# A minibinder against a Limisphaerales DUF465 protein

A lysine stands in the middle of this site, on a helix it shares with leucines, a methionine and a valine, and close to a loop bearing adjacent histidines. The target is a DUF465 domain-containing protein from Limisphaerales, possibly a single domain of it, and the binder is an 84-residue miniprotein. Every structure and binding effect described here is computed, not measured.

Target sequence: MNLKQQGLRLMDLHHPLLADFPEMREIILKLRSECGQFRKMYEEYHRIDDHICRIEEDLERASLEELEELKMRRVQLKDALYHQCFVAQHRSNQVAVAA

Starting binder: SEIKEILRSFFSKYPRAYFFRERFEEAENEKDEKIAVLKAIRSMAEDHGKLSRRERKLLKLAEEGKLSDKEFAKIIRFFLLSFI

Backbone model:
Amino acid sequence: MNLKQQGLRLMDLHHPLLADFPEMREIILKLRSECGQFRKMYEEYHRIDDHICRIEEDLERASLEELEELKMRRVQLKDALYHQCFVAQHRSNQVAVAA
Amino acid sequence: SEIKEILRSFFSKYPRAYFFRERFEEAENEKDEKIAVLKAIRSMAEDHGKLSRRERKLLKLAEEGKLSDKEFAKIIRFFLLSFI
Repeated sequence: MNLKQQGLRLMDLHHPLLADFPEMREIILKLRSECGQFRKMYEEYHRIDDHICRIEEDLERASLEELEELKMRRVQLKDALYHQCFVAQHRSNQVAVAA
Repeated sequence: SEIKEILRSFFSKYPRAYFFRERFEEAENEKDEKIAVLKAIRSMAEDHGKLSRRERKLLKLAEEGKLSDKEFAKIIRFFLLSFI
């Protein structure tokens, strides 16, 4: 047993967009590379996710209300990112599949 | 009931939450709405393993019946925001 295995409570509390939406991996990577607005939102999403994790790991203080507000903003960004991916994927499927 | 209204309001505000709606529908056979909600939250936590230490403590208090109705309502929203 080593310190990494026992000293960590397996507390990876991050919500990476690619992990949460594995079925959209390809369109996420495409939009991140090709669309600056999407990339800025993607980066802001992960910045907020890191901030929440610091609070929940007790590395930064915040009230429960402040933490809830950060979680609400994370959800709003995730919804916007998901929607852009869904629209782009739907548009691509309509052209490529012709079904 | 107040719990059903909280869930309905949350699901209408966050459309992507529909995956979690199914977990609550599966628990609908429970007569106690608090028990149904806690089973759904526990099920989501088992699938994802992404509850903080603080969240696990709060869930345990809720399961032990140690939260007021107001505190319970706030905790439901907090957990749902953690999963979506």

That lysine is the target's K71. At the start, the binder's E55 forms a salt bridge with it, S82 hydrogen-bonds to it and F78 packs against it. Each mutant is compared with the parent, the best design so far, and edits always name binder residues.

## 1. E55->Y

With E55->Y, the design ranks worse. The glutamate, on binder helix 4, pairs with the target's K71 but also lies near the like-charged E56. Tyrosine gives up the salt bridge and packs against target L64, L67 and K71, while binder F78 loses touch with L67. The charge pair seems to be worth more than the added packing.

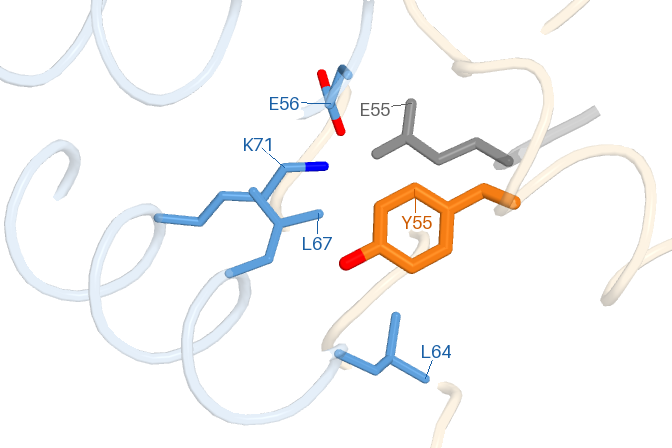
E55->Y with target E56, L64, L67 and K71, showing the old side chain in gray, the new one in orange and target residues in blue. In every panel, a dashed line is a polar contact in that particular model; the description keeps to bonds found in a majority of the models.

## 2. A45->Q

Predicted binding is improved by A45->Q. The alanine, on helix 3, has no lasting contact with the target. Glutamine only grazes target M11, and binder S52 stops packing on target L13, so the contacts do not explain the gain. This mutant becomes the parent.

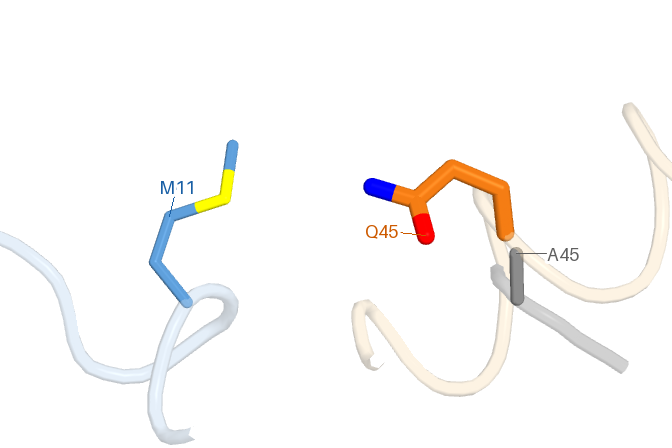
A45->Q with target M11.

## 3. R53->H/L81->M

The R53->H/L81->M mutant is a poorer predicted binder. On helix 4, the shorter, mostly neutral histidine loses arginine's salt bridge to target D58. On helix 5, methionine packs on target K71 and M72 as leucine does, but the backbone hydrogen bond to target R74 disappears. Either loss could be responsible.

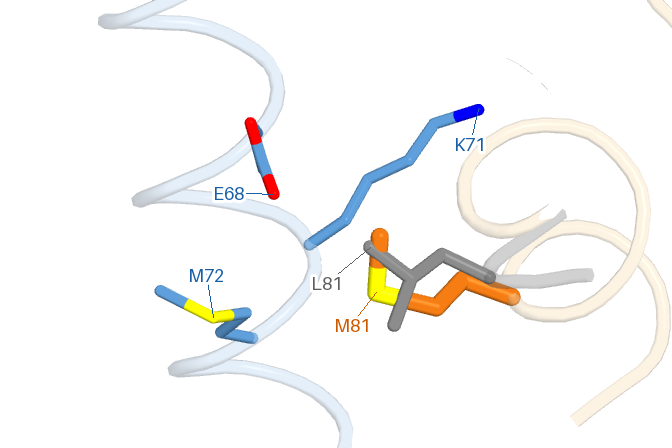
L81->M with target E68, K71 and M72.

## 4. S82->Q

S82->Q is predicted to diminish binding. This helix 5 serine hydrogen-bonds to target K71 and, through its backbone, to target H15. Glutamine keeps both bonds, packs on K71 and adds bonds to target E56 and R74. The longer side chain may be an awkward fit despite these extra contacts.

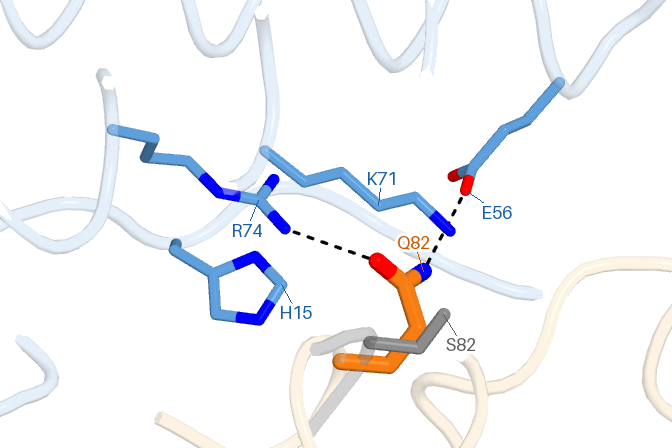
S82->Q with target H15, E56, K71 and R74.

## 5. R54->K

R54->K leaves predicted binding essentially unchanged. Both side chains reach from helix 4 to form a salt bridge with target D58, so either positive group appears adequate in this parent. The arginine stays.

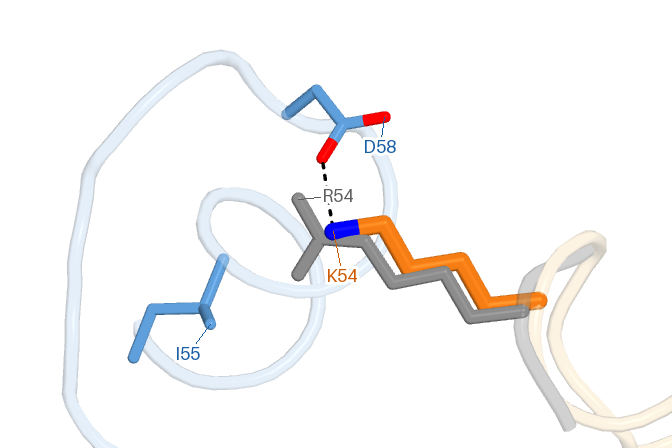
R54->K with target I55 and D58.

## 6. R16->K/S82->R

R16->K/S82->R ranks far worse. In the parent, the loop residue R16 rests on target F21 and Y82, and S82 bonds to target H15 and K71. The mutant cannot be placed reliably on the target, so its contacts are unknown. A large cation beside the target's K71 is a plausible problem, but the effects of the edits cannot be separated.

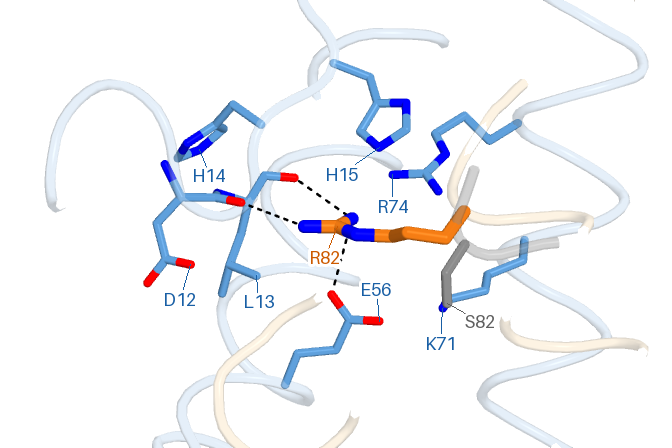
S82->R with target D12, L13, H14, H15, E56, K71 and R74.

## 7. F78->L

The F78->L mutant is expected to be a stronger binder. Phenylalanine on helix 5 lies against target L64 and E68, whereas leucine packs on L67, E68 and K71. Binder L58 and R54 now cover target L64, and R54 trades its salt bridge with target D58 for a hydrogen bond to the backbone of target A62. The smaller side chain probably lets helix 4 settle onto this patch. This mutant is the new parent.

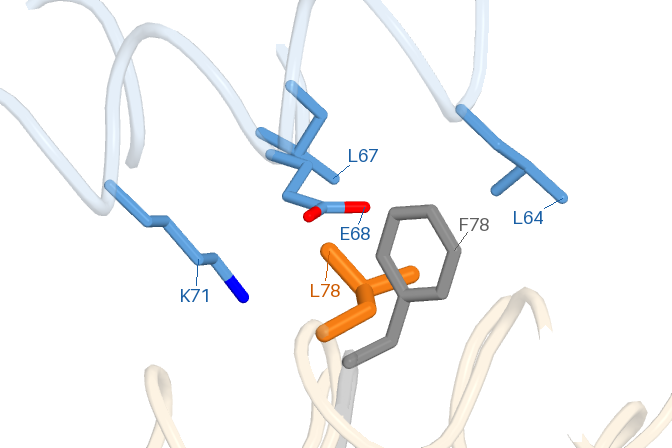
F78->L with target L64, L67, E68 and K71.

## 8. Y14->F

Y14->F ranks about level with the parent. The loop tyrosine packs on target V75, and phenylalanine touches both V75 and M72. The hydroxyl seems dispensable on this nonpolar surface, but removing it brings no clear gain, and the edit is not kept here.

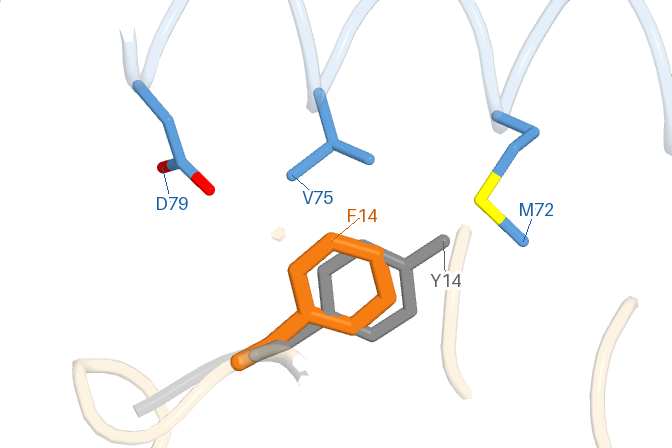
Y14->F with target M72, V75 and D79.

## 9. R53->W/L81->Q

Predicted binding is sharply reduced by R53->W/L81->Q. Tryptophan loses the salt bridge to target D58 and finds no other partner. Glutamine still lies on target K71 and M72, but puts a polar amide where leucine offers a nonpolar surface. Binder R54 swings back from target A62 to D58, and both it and binder L58 leave target L64. Neither edit can be blamed individually.

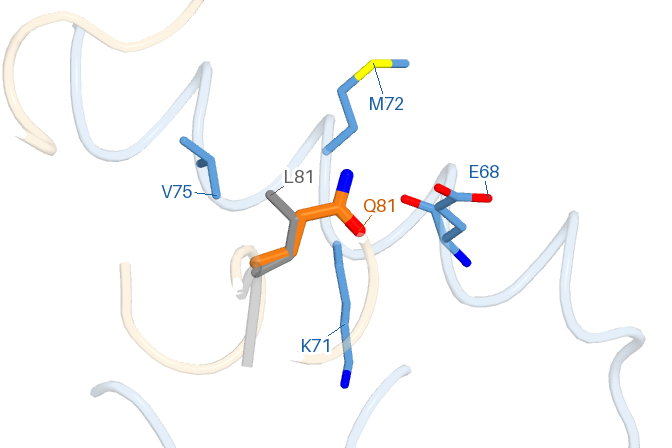
L81->Q with target E68, K71, M72 and V75.

## 10. S82->M

S82->M makes a much poorer predicted binder. Methionine keeps the backbone bond to target H15 but can only pack against K71, where serine hydrogen-bonds. Again binder R54 returns to target D58, and it and L58 come off target L64. Since glutamine also does worse while keeping the K71 bond, size is the likely common problem.

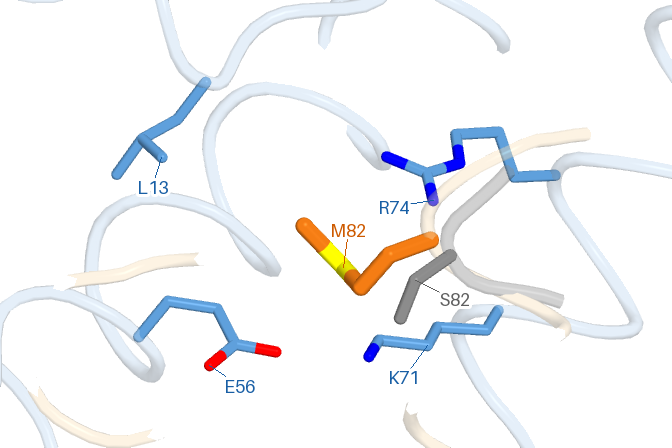
S82->M with target L13, E56, K71 and R74.

## 11. S52->W/F83->T

The S52->W/F83->T mutant is expected to be a far weaker binder. The loop serine touches target E56, while tryptophan spreads over D12, L13, C53, E56 and E57. Threonine on helix 5 loses phenylalanine's faint contact with target H15. The binder shifts, and its K50 loses the hydrogen bonds to the backbone of target D12 and H14. The bulky ring may be prying it out of place, though the threonine could also contribute.

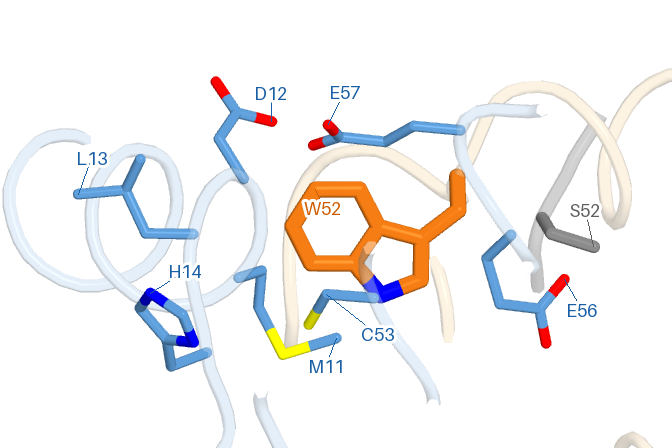
S52->W with target M11, D12, L13, H14, C53, E56 and E57.

## 12. Q45->S/R56->Q

Q45->S/R56->Q has little effect on predicted binding. Position 45 loses a glancing contact with target R9, and position 56, on helix 4, gains one. Both sit at the rim of the interface, which may explain the tolerance. The parent is retained.

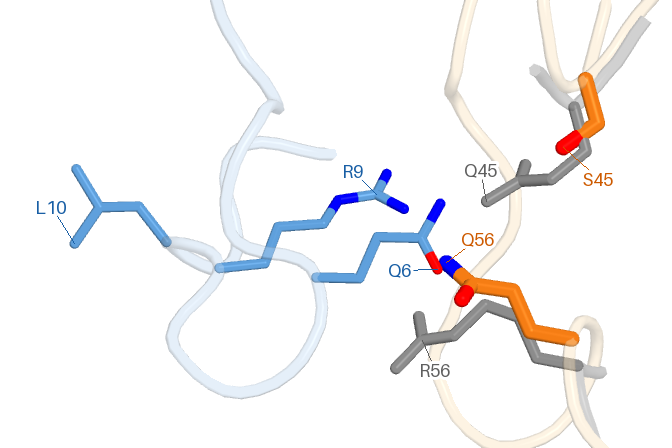
R56->Q/Q45->S with target Q6, R9 and L10.

## 13. I35->D

With I35->D, the ranking hardly moves. Neither side chain at this helix 3 position makes a stable contact with the target, so the new charge has no partner there. The edit is not kept.

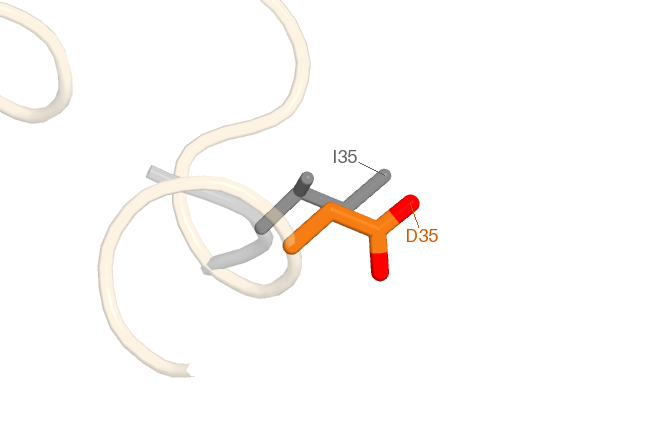
I35->D, with no target residue near enough to draw.

## 14. E46->Q

Predicted binding is about the same after E46->Q. The helix 3 glutamate only brushes target R9, and glutamine makes no lasting contact. Those opposite charges apparently contribute little, and the parent stands.

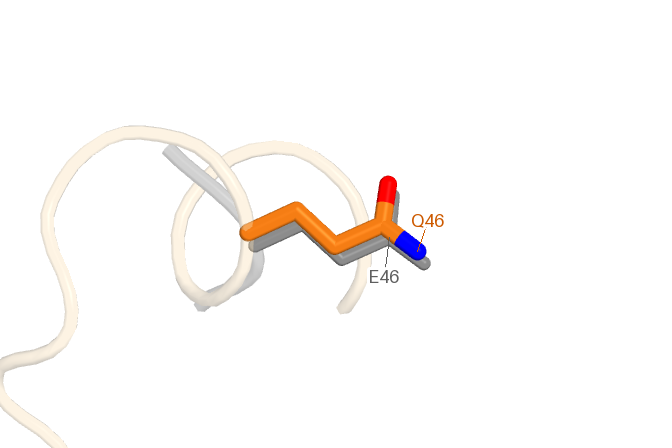
E46->Q, with no target residue close enough to show.

## 15. K50->H

K50->H is predicted to weaken binding. From a binder loop, lysine hydrogen-bonds to the backbone of target D12 and H14, a good match of a flexible amine with carbonyl oxygens. The shorter histidine loses both bonds and packs on target H15. Binder R53 also loses its bridge to target D58, and R54 its contacts with target A62 and L64.

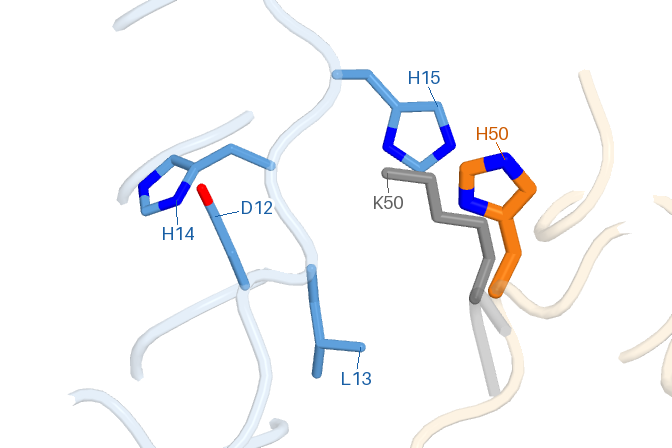
K50->H with target D12, L13, H14 and H15.

## 16. Y14->F/R16->S

Y14->F/R16->S ranks better. Phenylalanine again packs on target M72 and V75. Arginine 16 packs on target F21 and K78 and forms a salt bridge with D79, but brings its positive charge close to that of K78. Serine hydrogen-bonds to D79 through both side chain and backbone, and binder P15 now packs on D79 too. Because Y14->F alone is neutral in this parent, the serine probably drives the gain, perhaps by easing repulsion and drawing the loop closer. Both edits are carried forward.

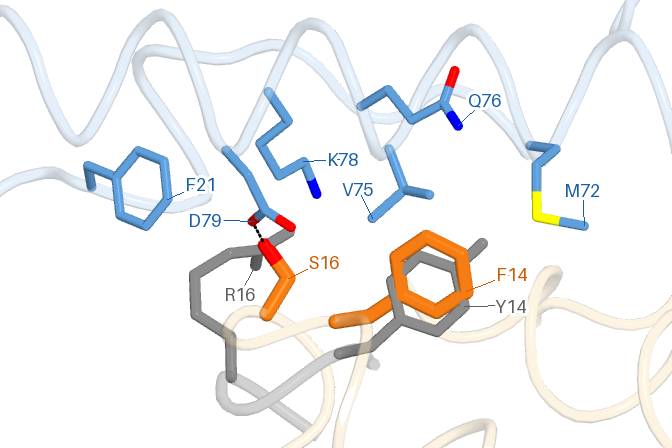
R16->S/Y14->F with target F21, M72, V75, Q76, K78 and D79.

## 17. L78->F

Restoring phenylalanine with L78->F greatly reduces predicted binding. Leucine touches target L64, L67, E68 and K71, but the ring reaches only L64 and E68. Binder R54 returns from target A62 to D58, and it and binder L58 lose target L64. This mirrors mutant 7 and supports the idea that the ring keeps helix 4 off the patch.

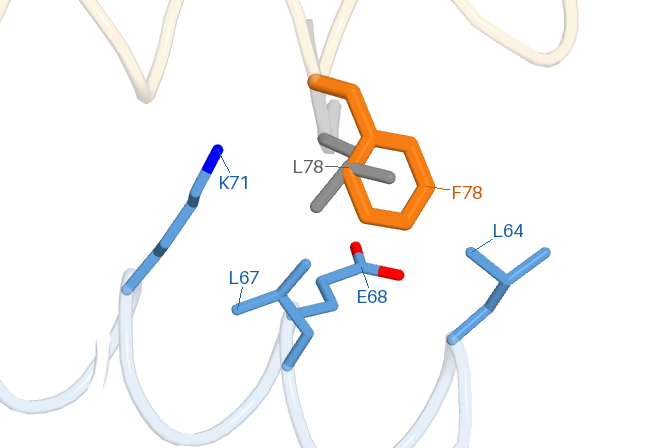
L78->F with target L64, L67, E68 and K71.

## 18. G49->F

The G49->F mutant ranks much worse. The loop glycine just touches target L13, and phenylalanine makes no consistent contact. The neighboring K50 loses its hold on target H14 and H15, and binder R77 stops packing on target E68, although binder K74 gains a salt bridge to target E65. Glycine may permit a backbone shape that positions K50.

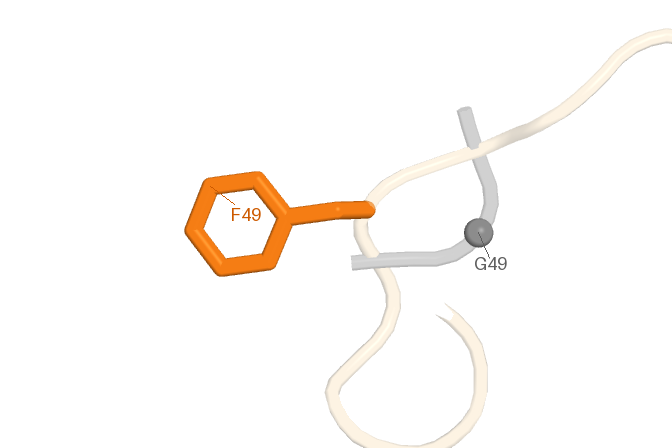
G49->F, with the old binder laid onto the new pose and no target residue near enough to draw.

## 19. K50->H

In the current parent, K50->H again gives a poorer predicted binder. Histidine keeps lysine's packing on target H15 and adds a hydrogen bond to it, but loses the bonds to the backbone of target D12 and H14. Binder R77 and L78 also lose packing on target E68 and L64, respectively. The backbone bonds vanish in both K50->H mutants, which makes them the likely cause.

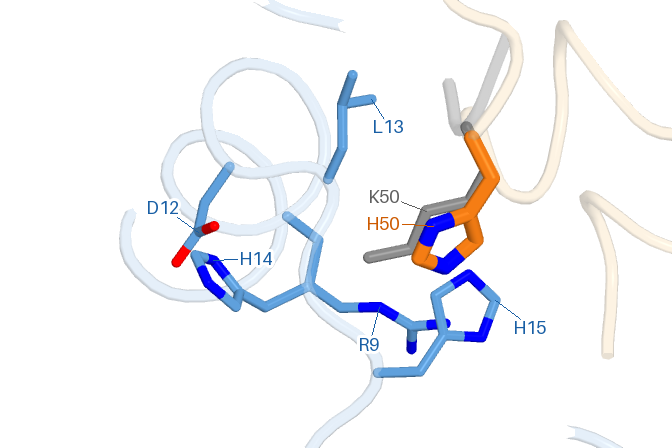
K50->H with target R9, D12, L13, H14 and H15.

## The best design

Mutant 16 is the best overall, carrying Y14->F/R16->S/A45->Q/F78->L. It ranks far better than the starting binder, and its interface is predicted with confidence.

Final binder: SEIKEILRSFFSKFPSAYFFRERFEEAENEKDEKIAVLKAIRSMQEDHGKLSRRERKLLKLAEEGKLSDKEFAKIIRLFLLSFI

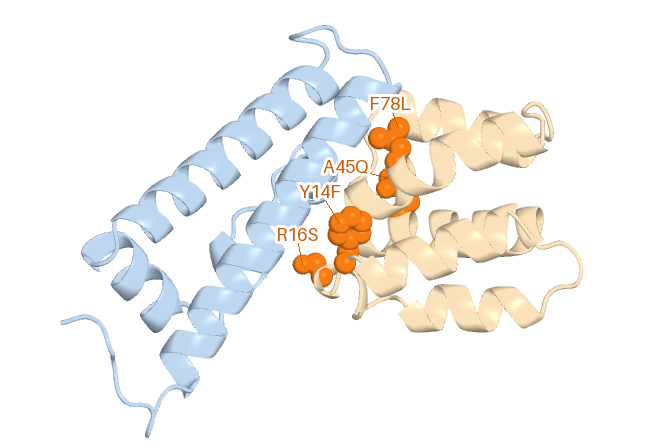
The final complex, with the target in pale blue, the binder in pale orange and side chains that differ from the start as orange spheres.

## What this target wants

Along the target helix from L64 to V75, the predictions favor close nonpolar packing. Binder position 78 does best with leucine, with L58 and R54 covering target L64 beside it. Binder L81, I84 and an aromatic ring at 14 cover target M72 and V75, and R77 pairs with target E68.

Around target K71, they favor glutamate at binder 55 and a small serine at 82. Target D79 suits serine at 16, and the backbone of target D12 and H14 suits lysine at 50, next to glycine at 49. Arginine at 53, facing target D58, and L81 look worth keeping, although they are only ever changed together. Glutamine at 45 is favored over alanine for unclear reasons, and positions 35, 46 and 56 tolerate the edits tried.

The predictions argue against bulk at binder 49, 78, 82 and probably 52, and against trading the polar anchors at 50 and 55 for rings, even when the replacement touches more of the target.